# Fitting a nanobody to a bacterial HicB family protein

This site on a bacterial HicB family protein poses a mixed chemical problem. Strands lie beside a helix, and hydrophobic side chains sit among charged and polar ones. A binder has to cover greasy surface without stripping water from polar groups and leaving them unpaired.

Target sequence: MKLNLQNVVWKEGRHYVAQCLNVDVASFGNTKKNALENLAEALELYFEDKKSARPVKVSAPTIVTHRFSHA

Starting nanobody: DVQLVESGGGLVQPGGSLRLSCAASGRTFRNLVMGWFRQAPGKEREFVVAITRRSGTKDAVSLEGRFTISRDNAKNTVYLQINSLRPEDTAVYYCASAPVPRRRGFLQPSGYDYWGQGTLVTVSS

Co-folded model of the target and the binder:
Amino acid sequence: MKLNLQNVVWKEGRHYVAQCLNVDVASFGNTKKNALENLAEALELYFEDKKSARPVKVSAPTIVTHRFSHA
Amino acid sequence: DVQLVESGGGLVQPGGSLRLSCAASGRTFRNLVMGWFRQAPGKEREFVVAITRRSGTKDAVSLEGRFTISRDNAKNTVYLQINSLRPEDTAVYYCASAPVPRRRGFLQPSGYDYWGQGTLVTVSS
Repeated sequence: MKLNLQNVVWKEGRHYVAQCLNVDVASFGNTKKNALENLAEALELYFEDKKSARPVKVSAPTIVTHRFSHA
Repeated sequence: DVQLVESGGGLVQPGGSLRLSCAASGRTFRNLVMGWFRQAPGKEREFVVAITRRSGTKDAVSLEGRFTISRDNAKNTVYLQINSLRPEDTAVYYCASAPVPRRRGFLQPSGYDYWGQGTLVTVSS
């Protein structure tokens, strides 16, 4: 079965974090490409272990900025 | 079943350095992430640094890069190099591992399935 998964990658300090939106799997790395490769490896293992897993359908993901002020 | 054993803790002076080791045994081939946590007296266990099987790393930004993780996959061992030690680094240091990292889980103790018993690092002035 072929799955289309939606992943997001971002920088935290000097490291990248990659998150799948459809299942609770994430990874990290020293570059964007490395983080995504590590995420792909984690996803392969996740689905191997959970063959009945049902990814959440995600439609139109959007990044919205909310500026907070706190003391 | 994965077993983790830390070693290398001890008493050091401020400004010194220390290298901790975490030897993993058992069914380790599925451990995609290993990390170091620490717990100071009276505080909760906090994230220090983590490493993936392909040597990707992520550290806690507040630690200013003084903590470096590396791994030797042939020995199933992860190392923590601690430089420029300060009294606030005094803590029990724990090694942890998980097969599949989760979004906020790799930064929190609850995201790890296996833990060592810890090794004490004391930085005294």

All structures and effects on binding here are computed predictions, not measurements. Residues are numbered sequentially along each chain, not by an antibody scheme. Every substitution is in the nanobody, whose binding loops are CDR1, CDR2 and CDR3.

## R to G at position 54, V to I at position 100, R to Y at position 103

Q: How does replacing two arginines and enlarging a valine affect the starting design?

A: The variant scores above the start and becomes the current lead. The start had no reliable placement on the target, but now the backbone of G54 in CDR2 hydrogen-bonds to target N34. In CDR3, I100 rests on target L45 and Y46, while Y103 lies against target W10, E12 and V17 and hydrogen-bonds to E12. Tyrosine's ring and hydroxyl plausibly suit that mixed patch, though no single substitution can take the credit.

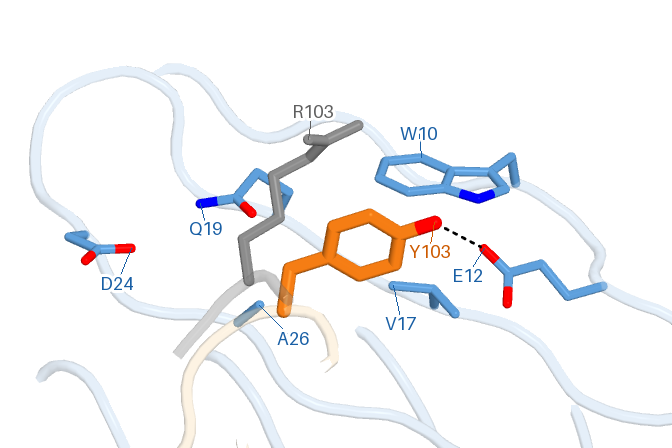
R to Y at position 103, with the old side chain gray, the new one orange, and target W10, E12, V17, Q19, D24 and A26 blue. Each close-up shows one of several predicted models, with close polar atoms joined by dashes; the text goes by what most predictions agree on, which may be fewer bonds.

## K to A at position 58

Q: What follows from trimming this CDR2 lysine to a methyl group?

A: The variant ranks about level with the current lead, which stays. A58 meets target H15 and F28 as lysine did, and binder T57 gains a hydrogen bond to target N30. The lysine's charge appears dispensable.

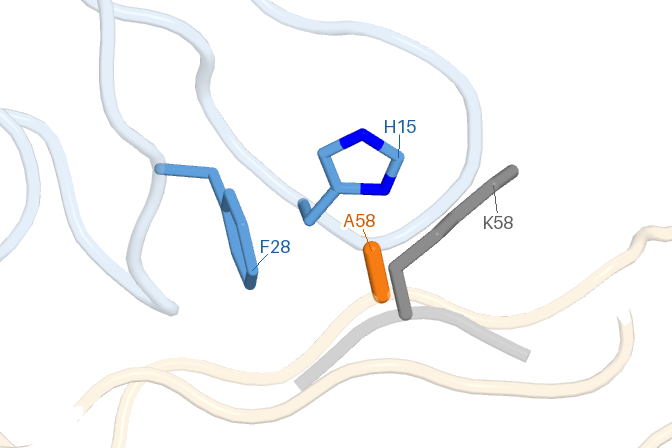
K to A at position 58, with target H15 and F28.

## D to E at position 59, I to V at position 100

Q: How does a longer acid in CDR2 fare alongside a smaller hydrophobic residue in CDR3?

A: The ranking is essentially unchanged, and neither is kept. E59 loses the salt bridge that D59 made with target R14. V100 retains target Y46 but lets go of L45, which binder F29 now touches. These losses may be minor, or offset by the new contact.

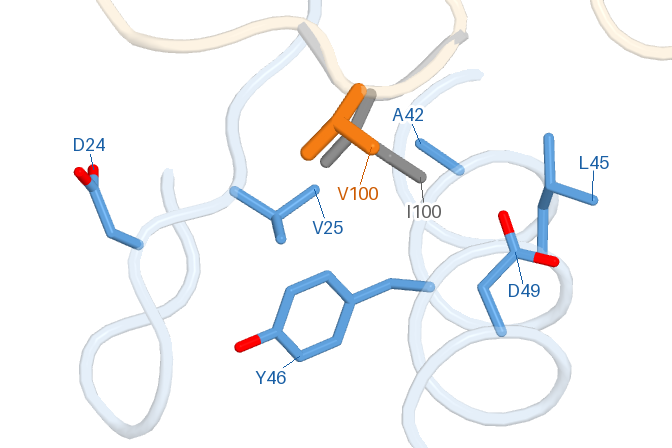
I to V at position 100, with target D24, V25, A42, L45, Y46 and D49.

## F to W at position 106

Q: What does a larger aromatic ring do at this CDR3 position?

A: The variant is far more likely to bind, by the model, and becomes the current lead. F106 reached only target F28, whereas W106 spreads across target V17, A26, S27 and F28. This lone substitution accounts for the gain, probably because the double ring covers more of the strand surface.

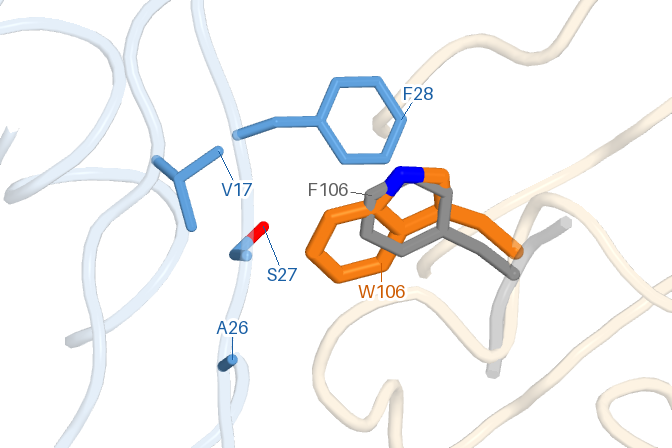
F to W at position 106, with target V17, A26, S27 and F28.

## S to G at position 55, K to A at position 58

Q: What happens when two CDR2 side chains shrink together?

A: The variant scores about the same as the current lead and is set aside. Position 55 bonds to target N30 through its backbone, so glycine can do the same job. A58 still meets target H15 and F28, and binder P101 adds a contact with target S27.

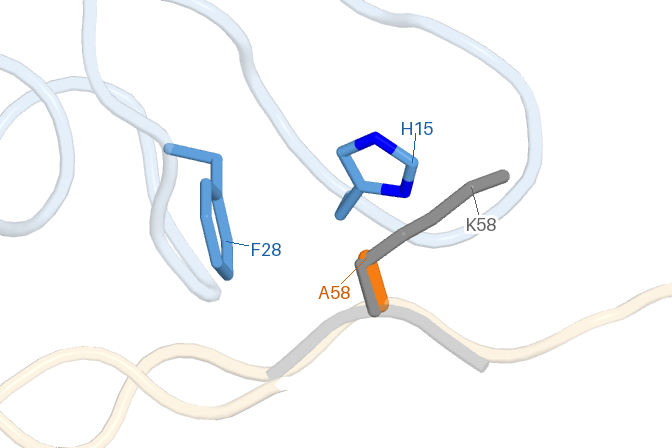
K to A at position 58, beside target H15 and F28.

## N to S at position 31

Q: Does a smaller polar residue in CDR1 change the ranking?

A: The variant ranks lower than the current lead, so N31 stays. Neither residue touches the target consistently, and the contacts do not explain the drop.

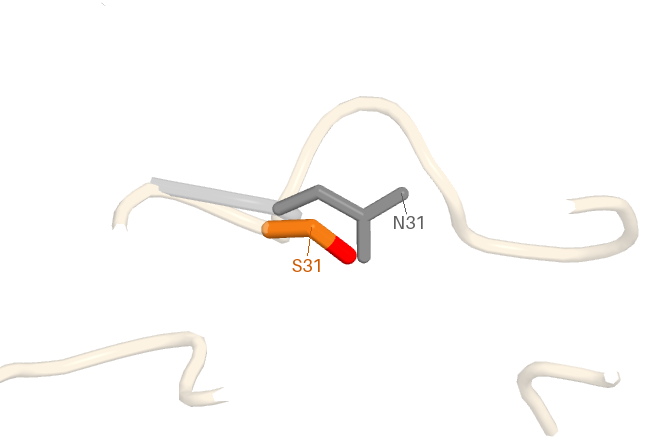
N to S at position 31, with no target residue near enough to draw.

## R to G at position 30, V to W at position 33, P to G at position 101

Q: What comes of a glycine and a tryptophan in CDR1, plus a glycine in CDR3?

A: The variant scores far below the current lead and is dropped. It can no longer be placed reliably on the target. In the lead, R30 forms a salt bridge with target D49, V33 touches target F28, and P101 sits against target A26 and A42, bonding backbone to backbone with A26. Lost charge pairing, crowding by tryptophan and a looser CDR3 could each contribute.

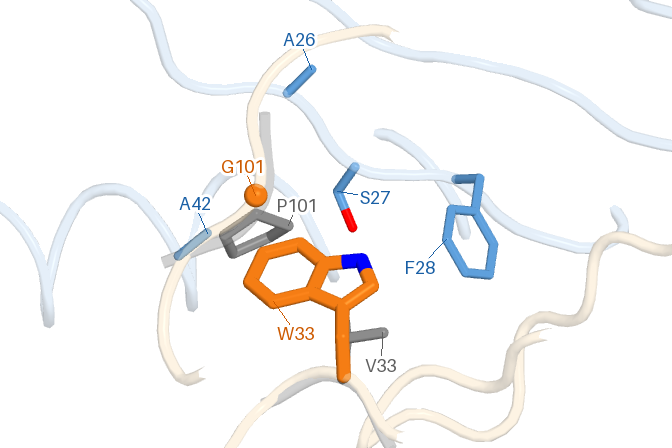
P to G at position 101 and V to W at position 33, with target A26, S27, F28 and A42.

## K to L at position 58, P to S at position 99

Q: How does leucine in CDR2 fare together with serine in CDR3?

A: The variant ranks higher, and both substitutions enter the current lead. The partners are unchanged: L58 lies against target H15 and F28, and S99, like the proline, only grazes target L45. Leucine may suit those two rings better than charged lysine or small alanine, or serine may relax the loop. Their effects cannot be separated here.

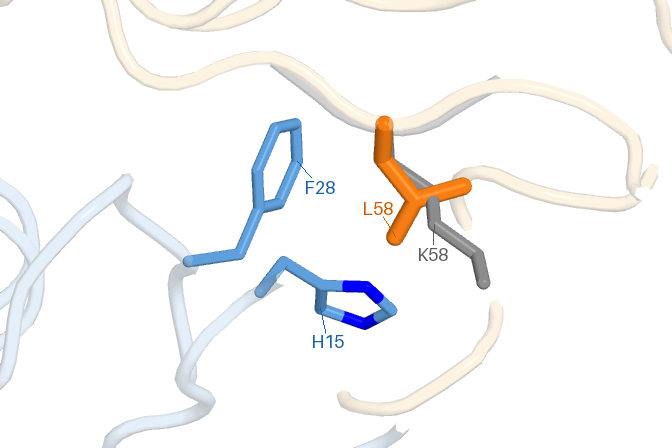
K to L at position 58, with target H15 and F28.

## R to Y at position 30, T to M at position 52, S to L at position 99

Q: What if each loop receives a more hydrophobic residue?

A: The model makes this variant less likely to bind, and the current lead stands. Y30 still touches target L45 but lacks the salt bridge to D49. M52 retains target F28 and N38 but loses threonine's hydrogen bond to N38, while L99 merely brushes target L45 and D49. Binder R53 also stops packing against target E41, and binder S55 loses its bond to target N30. Polar pairings seem to have been traded for little new packing, although binder A50 now meets target F28.

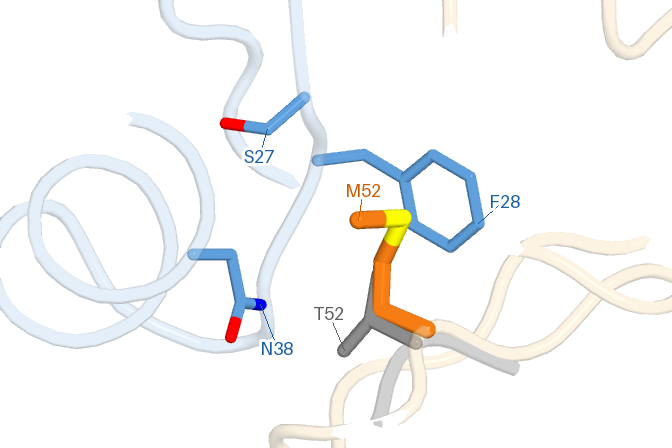
T to M at position 52, with target S27, F28 and N38.

## S to G at position 55

Q: What does removing this CDR2 side chain do on its own?

A: The variant ranks alongside the current lead, which keeps S55. The backbone hydrogen bond to target N30 survives, suggesting that serine's hydroxyl adds little.

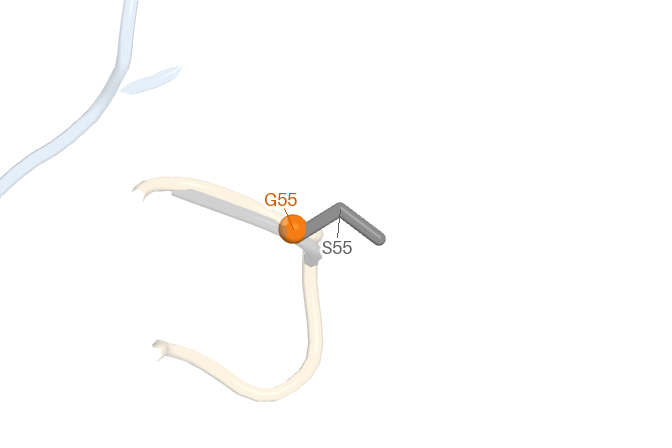
S to G at position 55, with no target residue close enough to be shown.

## L to F at position 32, G to S at position 54, Y to L at position 103

Q: What results from adding a ring to CDR1 and a hydroxyl to CDR2, while taking both from CDR3?

A: The variant ranks far lower than the current lead and is not kept. F32 holds target E41 and A42 but loses L45. S54 bonds to target E41, replacing glycine's backbone bond to target N34. L103 touches target W10 and A26, giving up V17 and the hydrogen bond to E12.

Elsewhere, binder R53 loses its salt bridge with target E41, and binder I100 leaves target V25. New contacts, including a salt bridge from binder R104 to target E12, apparently fail to compensate. Losing tyrosine is one plausible cause among several.

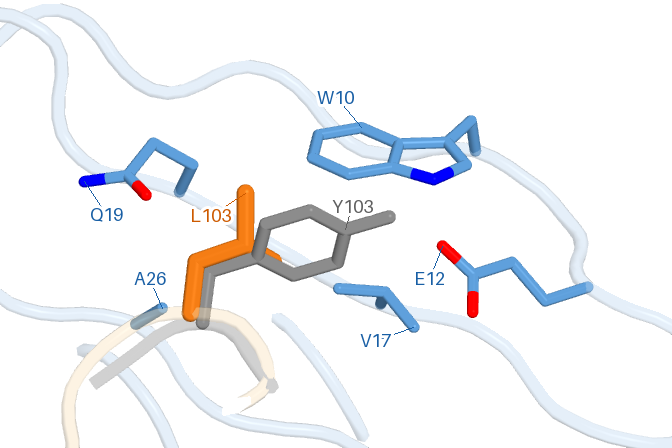
Y to L at position 103, with target W10, E12, V17, Q19 and A26.

## S to F at position 55, P to D at position 101, Y to S at position 103

Q: How does an aromatic residue in CDR2 combine with two small polar ones in CDR3?

A: The combination scores far below the current lead and is discarded. F55 loses the backbone bond to target N30 and only skims the surface. D101 keeps its backbone bond to target A26 but leaves A42. S103 bonds to target Q19 in place of tyrosine's contacts with target W10, E12 and V17. Binder I100 and R102 also lose packing against target L45 and D24, respectively. The lost packing probably outweighs new polar links from binder T57 to target N30 and binder R104 to target E12.

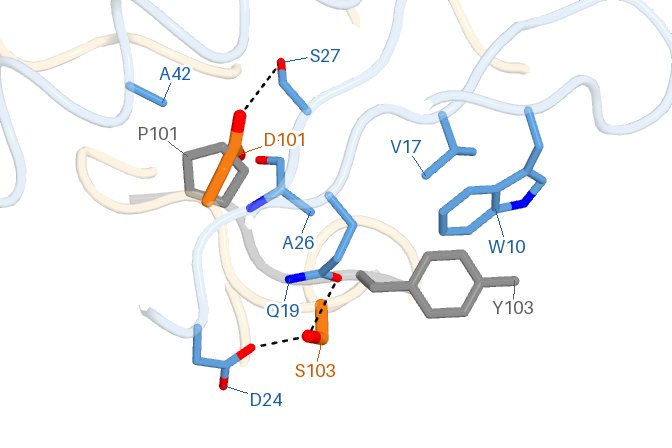
Y to S at position 103 and P to D at position 101, with target W10, V17, Q19, D24, A26, S27 and A42.

## R to L at position 30, S to Q at position 55, P to D at position 101

Q: What if that CDR3 aspartate comes with leucine in CDR1 and glutamine in CDR2?

A: By the model, the variant is less likely to bind than the current lead, which remains. L30 loses arginine's hold on target L45 and D49, and Q55 loses the backbone bond to target N30. D101 gains a hydrogen bond to target S27 but again leaves A42. Packing also thins at binder L32, T52 and I100, so the cost may be spread over several loops.

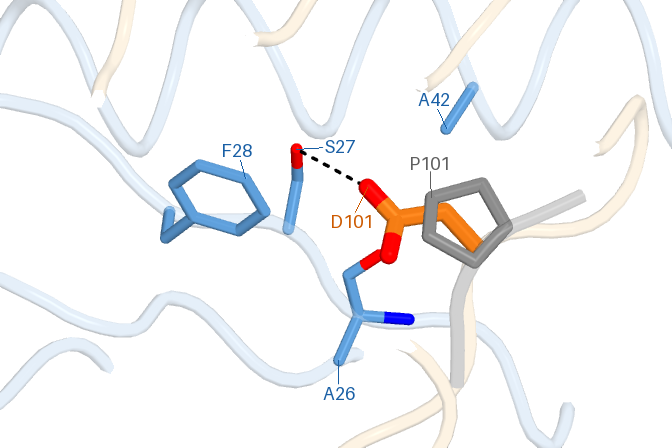
P to D at position 101, with target A26, S27, F28 and A42.

## P to E at position 101

Q: What does an acid do at this CDR3 position when nothing else is changed?

A: The variant ranks far below the current lead, so P101 stays. E101 preserves the backbone bond to target A26 and adds a hydrogen bond to S27, but proline's packing against target A26 and A42 disappears. Neighbouring binder I100 loses target V25, L45 and Y46. Proline probably both fills a small nonpolar space and shapes the loop to present I100, roles that an extra hydrogen bond does not replace.

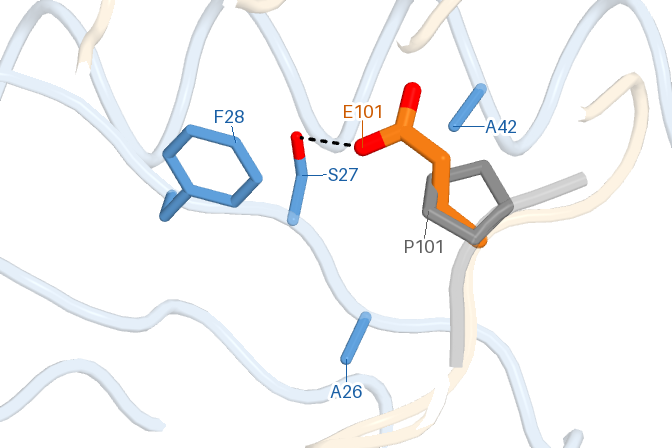
P to E at position 101, with target A26, S27, F28 and A42.

## G to R at position 54

Q: What happens when the original CDR2 arginine returns?

A: The variant scores about level with the current lead, and G54 is retained. R54 keeps the backbone bond to target N34, adds one to N38 and rests against target E37. Since arginine is tolerated, the first variant's gain more likely came from its CDR3 substitutions, although the surrounding design has since changed.

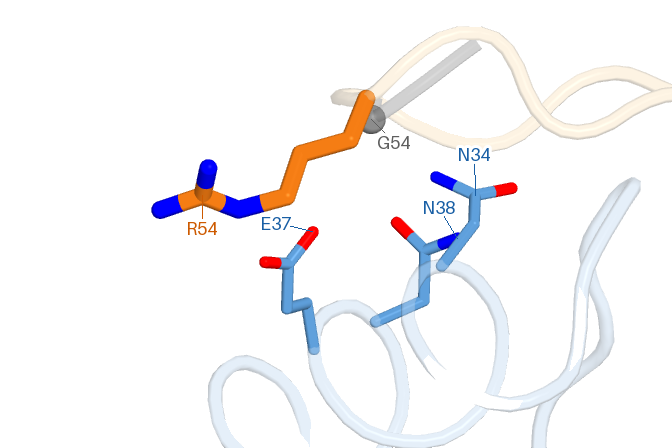
G to R at position 54, with target N34, E37 and N38.

## A to W at position 50, G to I at position 56

Q: How does the design respond to enlarging two small CDR2 residues?

A: It becomes far less likely to bind, by the model, and the current lead is unchanged. No dependable bound arrangement emerges. In the lead, A50 grazes target F28, and G56 skims target F28, G29, N30, N34 and N38. Such light contacts may mark tight clearance, and either bulky residue could obstruct the fit or distort the loop.

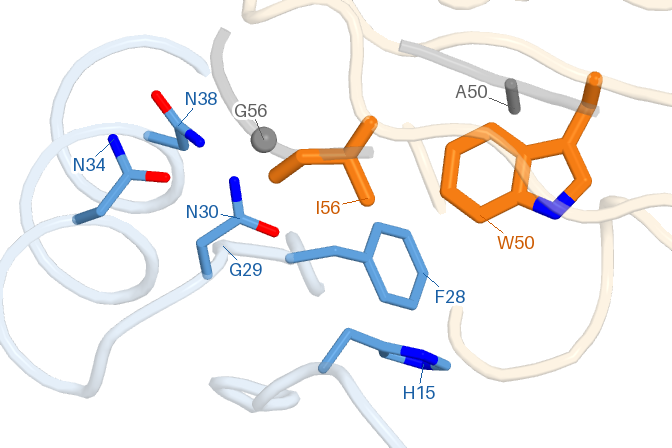
G to I at position 56 and A to W at position 50, with target H15, F28, G29, N30, N34 and N38.

## R to K at position 53

Q: Does it matter which positive side chain occupies this CDR2 position?

A: The ranking hardly moves, and the current lead keeps R53. Lysine still lies against target E41 but lacks arginine's salt bridge to it, suggesting that this particular bridge is not essential.

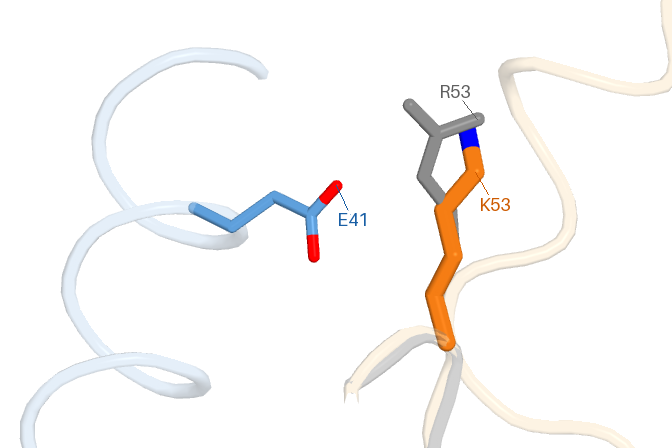
R to K at position 53, with target E41.

## A to N at position 50, G to A at position 54, I to L at position 100

Q: What follows from two modest enlargements in CDR2 and a shifted side-chain branch in CDR3?

A: The variant scores far below the current lead and is not adopted. N50 presses more closely on target F28, and A54 makes backbone bonds to target N34 and N38. L100 keeps target L45 and Y46 but loses V25, while binder P101 loses its packing against target A26. A disturbed CDR3 fit or a polar group beside target F28 could be responsible, but these modest contact changes do not clearly explain so large a fall.

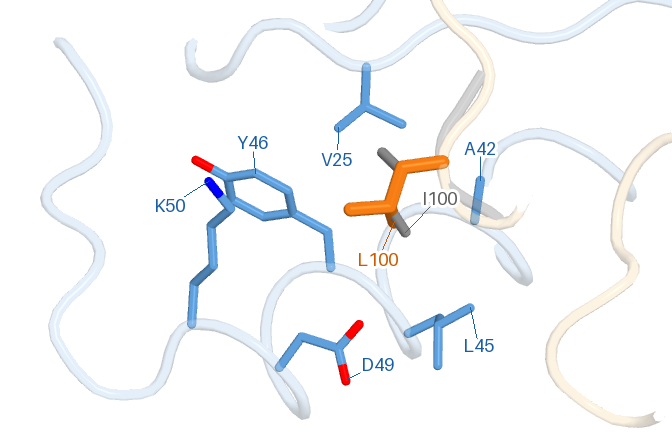
I to L at position 100, with target V25, A42, L45, Y46, D49 and K50.

## The final design

The best design is the lead established by K to L at position 58 and P to S at position 99. It also carries G54, I100, Y103 and W106, ranks far higher than the start, and has a confidently predicted interface.

Final sequence: DVQLVESGGGLVQPGGSLRLSCAASGRTFRNLVMGWFRQAPGKEREFVVAITRGSGTLDAVSLEGRFTISRDNAKNTVYLQINSLRPEDTAVYYCASASIPRYRGWLQPSGYDYWGQGTLVTVSS

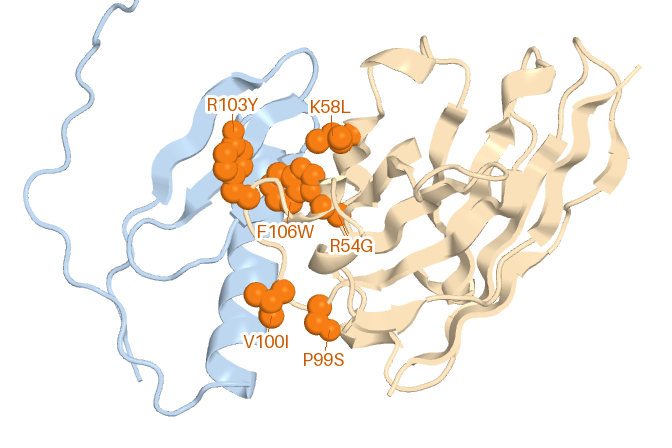
The whole final complex, with the target pale blue, the binder pale orange and side chains that differ from the start as orange spheres.

## What this target wants from a binder

The predictions favor broad aromatic cover of the target's strands. The clearest case is binder W106 across target V17 and A26 to F28, with less direct support for Y103 beside target W10 and E12. They also favor proline at 101, next to a branched hydrophobic residue such as I100 that reaches target V25, L45 and Y46.

Around this core, binder L32 meets the target's helix, and binder V33 and L58 give target F28 nonpolar neighbours. The favored design also pairs polar groups: binder R30 with target D49, T52 with target N38, and R102 with target D24. Binder positions 54 and 55 bond through their backbones and allow some choice, glycine or arginine at 54 and serine or glycine at 55. Position 53 accepts arginine or lysine.

The predictions argue directly against glutamate at 101 and serine at 31. From combined substitutions only, they also caution against bulk at 33, 50 and 56, and against replacing R30, T52 or Y103.